Scientist: A helical phenylalanine, flanked by acidic and hydrophobic residues, marks this site on a pyrin domain-containing protein from Cyprinodon variegatus.

The target sequence is: MYSEENLSDFMDELTDDEFRRFKWHLKKETWNNIPPIKQAQLDKCDRLDTVDLMVQKYQLSGAATVMGIILEKQSRNDLINQTVSNLSPTRPI

The starting nanobody is: QVQLVESGGGLVQPGRSLRLSCAASGYTFIIWLMAWYRQAPGKQRELVASIGNRGKTKYADSVKGRFTISRDNGKNTVYLQMNSLKPEDTAVYYCNVLFLNYWGQGTQVTVSS

Modelled complex:
Amino acid sequence: MYSEENLSDFMDELTDDEFRRFKWHLKKETWNNIPPIKQAQLDKCDRLDTVDLMVQKYQLSGAATVMGIILEKQSRNDLINQTVSNLSPTRPI
Amino acid sequence: QVQLVESGGGLVQPGRSLRLSCAASGYTFIIWLMAWYRQAPGKQRELVASIGNRGKTKYADSVKGRFTISRDNGKNTVYLQMNSLKPEDTAVYYCNVLFLNYWGQGTQVTVSS
Repeated sequence: MYSEENLSDFMDELTDDEFRRFKWHLKKETWNNIPPIKQAQLDKCDRLDTVDLMVQKYQLSGAATVMGIILEKQSRNDLINQTVSNLSPTRPI
Repeated sequence: QVQLVESGGGLVQPGRSLRLSCAASGYTFIIWLMAWYRQAPGKQRELVASIGNRGKTKYADSVKGRFTISRDNGKNTVYLQMNSLKPEDTAVYYCNVLFLNYWGQGTQVTVSS
């Protein structure tokens, strides 16, 4: 269903900060009883290296699934941060 | 939870055009990749087109030159302009964020004489 090019296109859409956050989630992700990719492997990886590691570890379909899991975690973190910013109850005295 | 609502499908003759819309709600997705998929009866769902947050587009070979994906981030809406429709384009069309694994009802496109 998905190709490695689809995975690399997703990674290319991440800013450097989002990519750093993606790798931070990836090293914590246990999926399908497969342990996370080790931090030592990820520290030296650019976006394409990371796609290669994910496909090697999870196979293509598993890598796509894990990308979706991490995307959802990043979206929830953005929502939480937006909610905290909107809690600004400055009221006149 | 993101909610995705597809619309704009219908019955059209070969060679005609349709424009599909996908409204996203729920979370504020500043959304890396949005995509249109389609599923014909008895076939697997396939990726038709994708569009990145900065406007980069990609298309399946079967629709290249005929379909155009676009997005309006201010409205959280993605569109699929489908020109020169063929009977083989008949399917239920779905939108989603790339790699998310939940799906709306889709919108039926039927291309028939």

Numbering is sequential, not an antibody scheme. How do the two meet?

Colleague: Every structure and binding effect here is computed, not measured. That phenylalanine is target F10. Binder F99, in CDR3, nestles against it and target Y2, N6, L7, A64 and M67. Binder L33, in CDR1, lies across target D9, F10 and E13.

Scientist: What happens with binder edits Y27R in CDR1 and L100N in CDR3?

Colleague: Predicted affinity is lower. Y27 rests on target L79 and L100 on target L71, whereas the arginine finds no stable partner and the asparagine only grazes target Y2. Lost hydrophobic contact probably hurts, though neither edit is isolated.

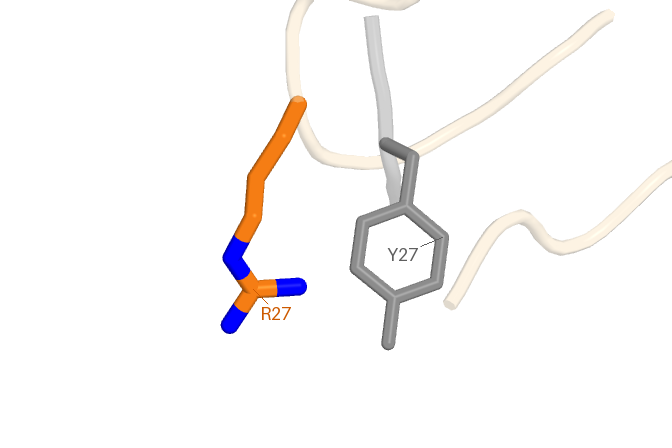
Y27R, with the old binder overlaid on the new pose, is shown with the old side chain gray and the new orange; target residues, otherwise blue, are too distant to appear. Dashes in these pictures mark polar contacts in a single prediction; the description keeps to bonds found in a majority of the models.

Scientist: And L98F with F99Y, both in CDR3?

Colleague: Computed binding goes down. L98 touches target Y2, while F98 also reaches L7, F10 and M67. Y99 keeps only F10 among its former target partners, adding G68 and L71. The pose shifts, perhaps because the new ring at 98 competes for F99's old place.

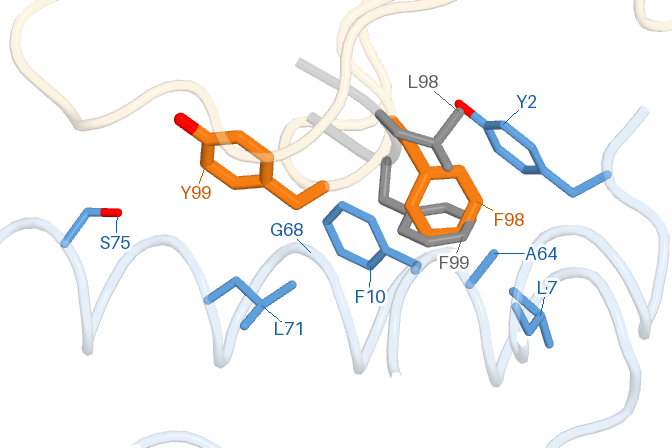
L98F and F99Y appear with target Y2, L7, F10, G68 and L71.

Scientist: What about L33N with L98W?

Colleague: Predicted binding is greatly reduced. The binder can no longer be placed reliably, so its new contacts are unknown. Asparagine may cover target F10 less well than leucine, and tryptophan may crowd target Y2.

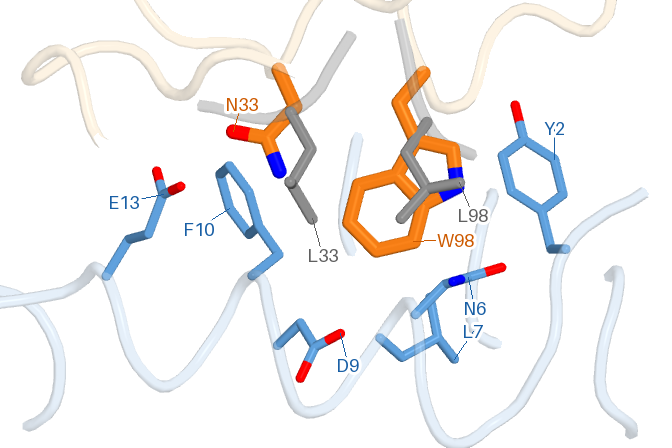
L33N and L98W are shown near target Y2, D9, F10 and E13.

Scientist: How does F99M fare alone?

Colleague: It is expected to reduce affinity, and the pose becomes uncertain. Methionine is hydrophobic, but its flexible chain probably cannot replace a flat ring between target Y2 and F10.

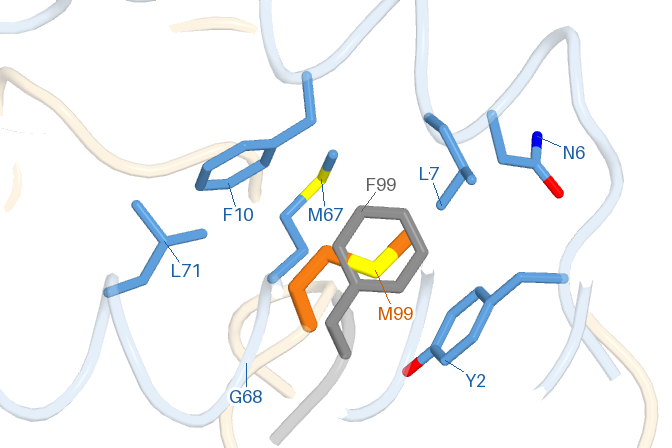
F99M is drawn among target Y2, L7, F10 and M67.

Scientist: And L98W by itself?

Colleague: Predicted affinity is lower, with no dependable pose. An indole may be too bulky where leucine meets target Y2. The drop is smaller than with L33N included, suggesting that L33N carries its own cost.

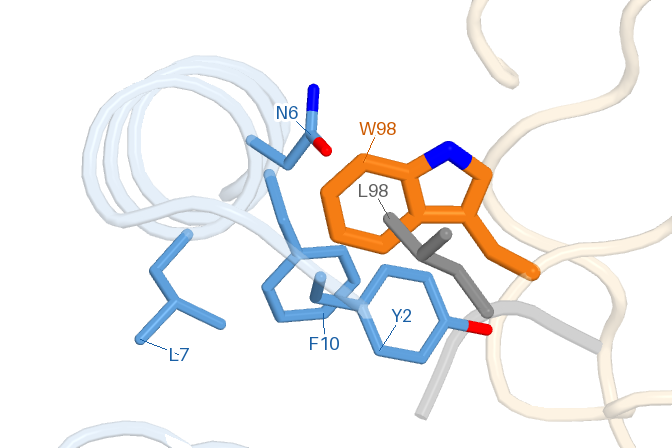
L98W appears beside target Y2, N6, L7 and F10.

Scientist: What do G52K in CDR2 and V97I in CDR3 do?

Colleague: Computed binding goes down sharply. G52 only brushes target E13, as V97 does target L71, and the edited binder has no trustworthy placement. Lysine could complement the acid but may lack room; the contacts leave the cause open.

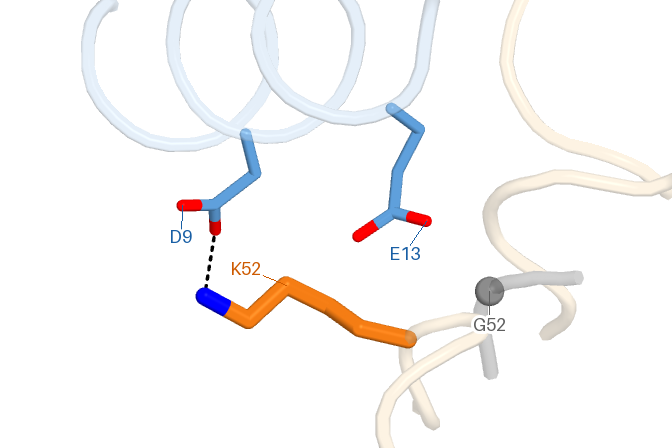
G52K is shown with target D9 and E13.

Scientist: How about L33R with F99W?

Colleague: Predicted affinity is much lower. Both original residues lean on target F10, and their replacements leave the pose unresolved. Enlarging both may overfill that space, despite the acids available to arginine.

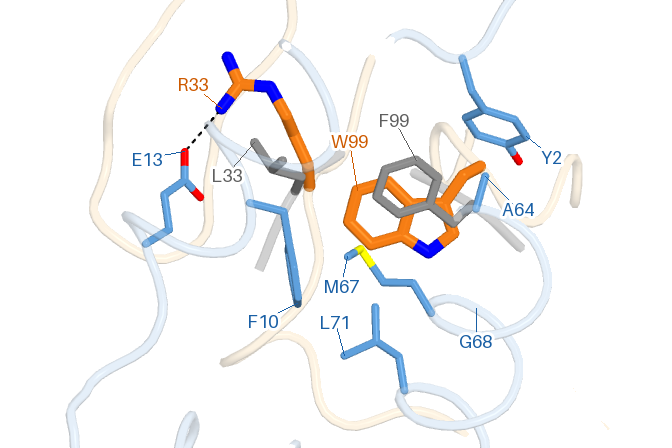
L33R and F99W appear with target Y2, F10, E13 and M67.

Scientist: And the design with L33I and L100P?

Colleague: Predicted binding is reduced, and its contacts cannot be assigned reliably. Isoleucine branches nearer the backbone, possibly spoiling the fit over target F10, while proline may bend CDR3 away from target L71. Either could contribute.

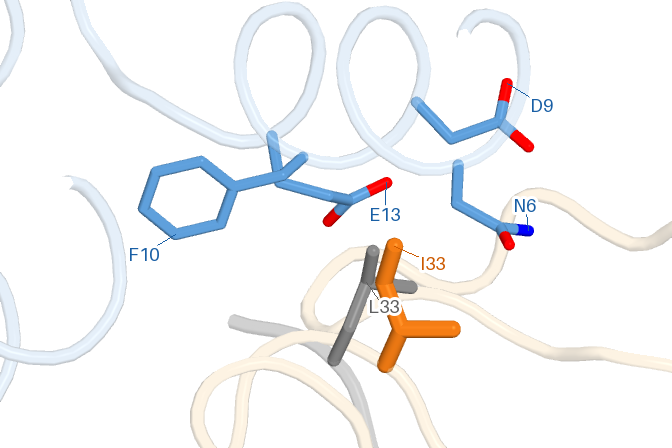
L33I is drawn beside target N6, D9, F10 and E13.

Scientist: What comes of W32L in CDR1 with F99L?

Colleague: The pair is expected to reduce affinity. W32 lies against target L71 and F99 sits beside target F10, but no convincing pose emerges with the leucines. They plausibly cover less surface than the rings.

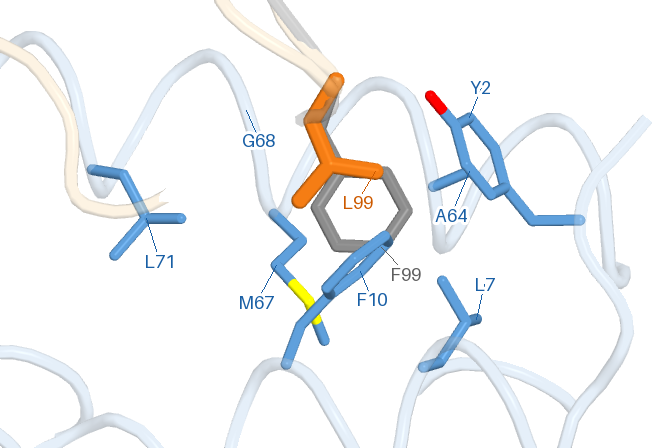
F99L is shown among target Y2, L7, F10, A64 and M67.

Scientist: And F99T?

Colleague: Computed binding goes down, and the binder's placement is doubtful. Small, polar threonine seems poorly suited to spanning target L7, F10 and M67 as phenylalanine does.

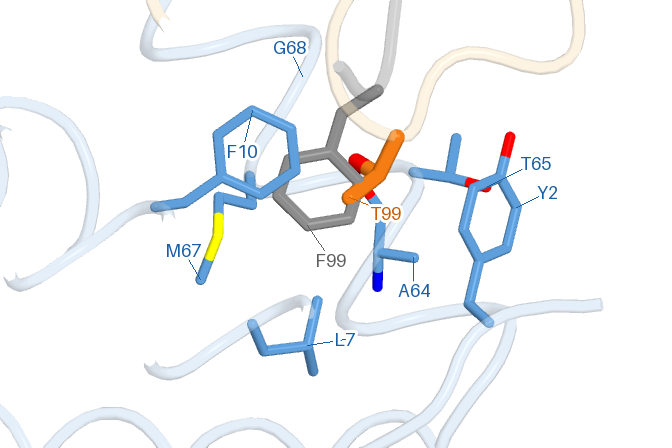
F99T appears with target Y2, L7, F10, A64 and M67.

Scientist: What about F99Y with L100W?

Colleague: Predicted affinity is far lower, without a reliable pose. Tyrosine may bring a hydroxyl into F99's largely nonpolar surroundings, and tryptophan may not fit where leucine meets target L71. Their effects cannot be separated here.

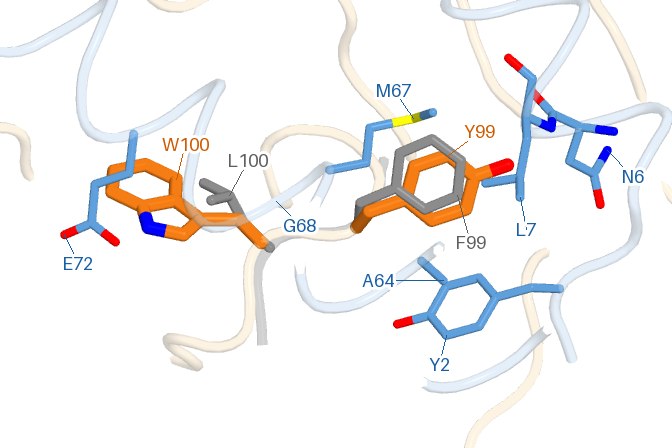
F99Y and L100W are drawn with target Y2, L7, M67 and E72.

Scientist: How does K58R in CDR2 fare?

Colleague: Predicted affinity is much higher, and this design replaces the start as the parent sequence. Lysine forms salt bridges with target E5 and D9; arginine keeps the D9 bridge and lies against E5. Target Y2 also trades packing with binder L98 for framework L47. Since the charge is unchanged, the longer reach and broad guanidinium group may fit this acidic helix better.

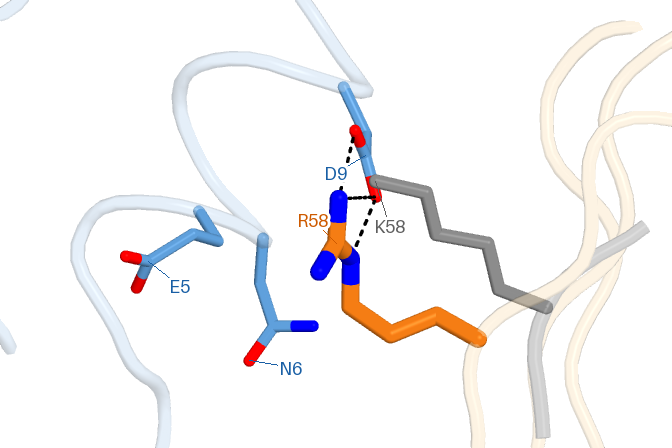
K58R is shown beside target E5, N6 and D9.

Scientist: What about adding G26L in CDR1 and N53S in CDR2?

Colleague: Predicted binding is improved, so both join K58R in the parent sequence. S53 retains asparagine's backbone hydrogen bond to target E13 and adds a further hydrogen bond to it, although binder L100 leaves target L71. Position 26 has no lasting target contact before or after. Serine's hydroxyl suits a carboxylate, but neither edit can be credited alone.

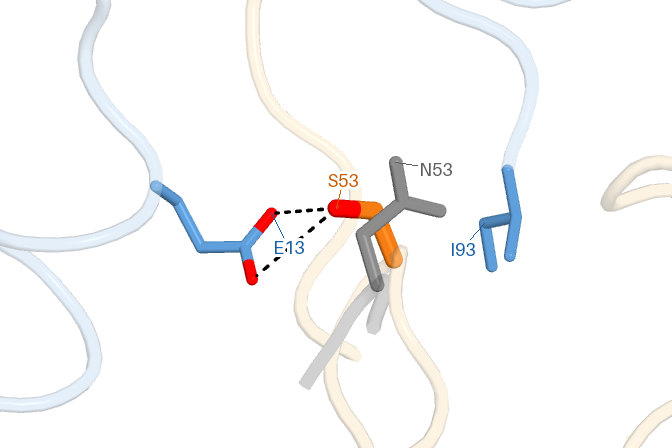
N53S appears with target E13 and I93.

Scientist: And I31L in CDR1?

Colleague: Computed binding goes down. In the parent sequence, I31 fits against target F10, E13, L14 and L71; leucine holds none of these. The pose shifts, bringing binder W32 to target R91 and binder L100 to target L71. These side chains are isomers, so branching probably matters.

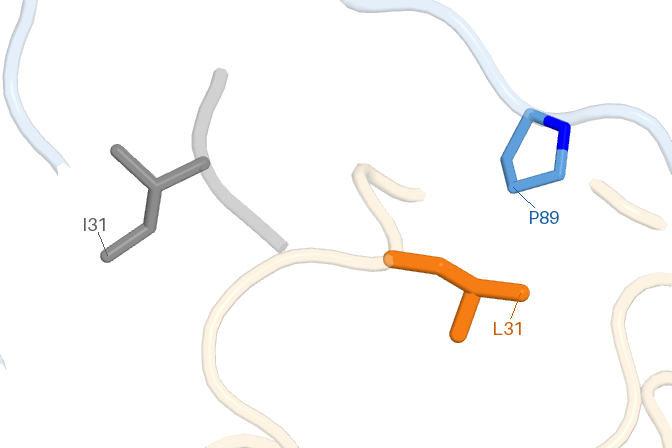
I31L is shown with target P89, the old binder overlaid on the new pose.

Scientist: What do L98F and L100W do together?

Colleague: They are expected to reduce affinity greatly. F98 presses on target Y2 and N6, which leucine only skims, and position 100 moves from target E72 to L71 and S75. But the binder shifts, separating its I30, L33 and F99 from target S75, E13 and N6, respectively. The added bulk apparently disturbs packing elsewhere.

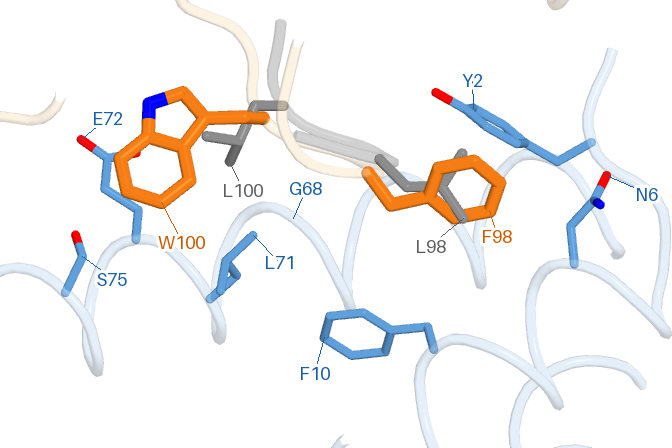
L98F and L100W appear with target Y2, N6, L71, E72 and S75.

Scientist: And R58N?

Colleague: Predicted binding is reduced. Asparagine hydrogen-bonds to target E5 but gives up arginine's packing on E5 and D9 and its D9 salt bridge. Binder K56 gains a bridge to target E5, apparently too little to offset the lost reach and charge.

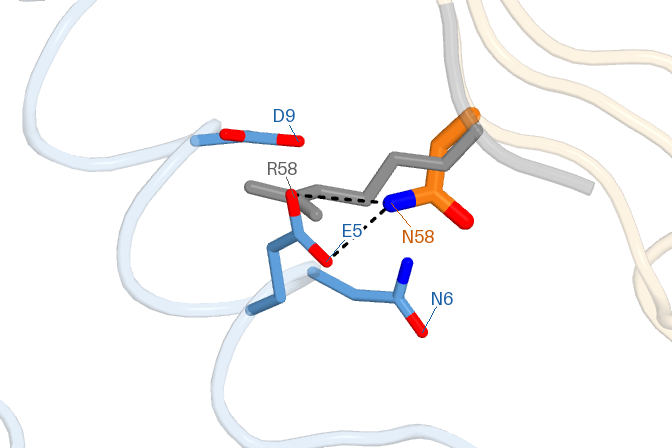
R58N is drawn beside target E5, N6 and D9.

Scientist: Which design is best overall?

Colleague: The one carrying G26L, N53S and K58R, whose predicted affinity is much higher than the start's and whose interface is confidently modelled.

Its sequence is: QVQLVESGGGLVQPGRSLRLSCAASLYTFIIWLMAWYRQAPGKQRELVASIGSRGKTRYADSVKGRFTISRDNGKNTVYLQMNSLKPEDTAVYYCNVLFLNYWGQGTQVTVSS

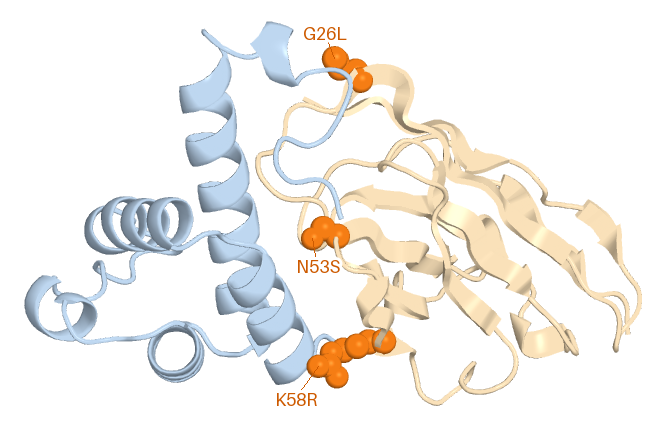
The final complex shows the target in pale blue, the binder in pale orange and the side chains changed from the start as orange spheres.

Scientist: So what does this target want from a binder?

Colleague: The predictions favor a closely fitted hydrophobic center with a polar rim. Around target F10, they favor phenylalanine at binder position 99, isoleucine at 31 and, on evidence from paired edits, leucine at 33. Binder F29 and I30 cover target L71 and S75, while framework Y37 and L47 hold target Y2, though no edit probes these.

Along the target's acidic helix, they favor arginine at binder 58, facing E5 and D9, and possibly serine at 53, bonding to E13. Binder K56 also pairs with target D9, and binder R54 bonds to the backbone of target D12.

They argue against replacing binder F99, enlarging 98 or placing a short, neutral residue at 58, and less directly against bulk at 100. Extra local contact appears to be worth little when it displaces the rest of the interface.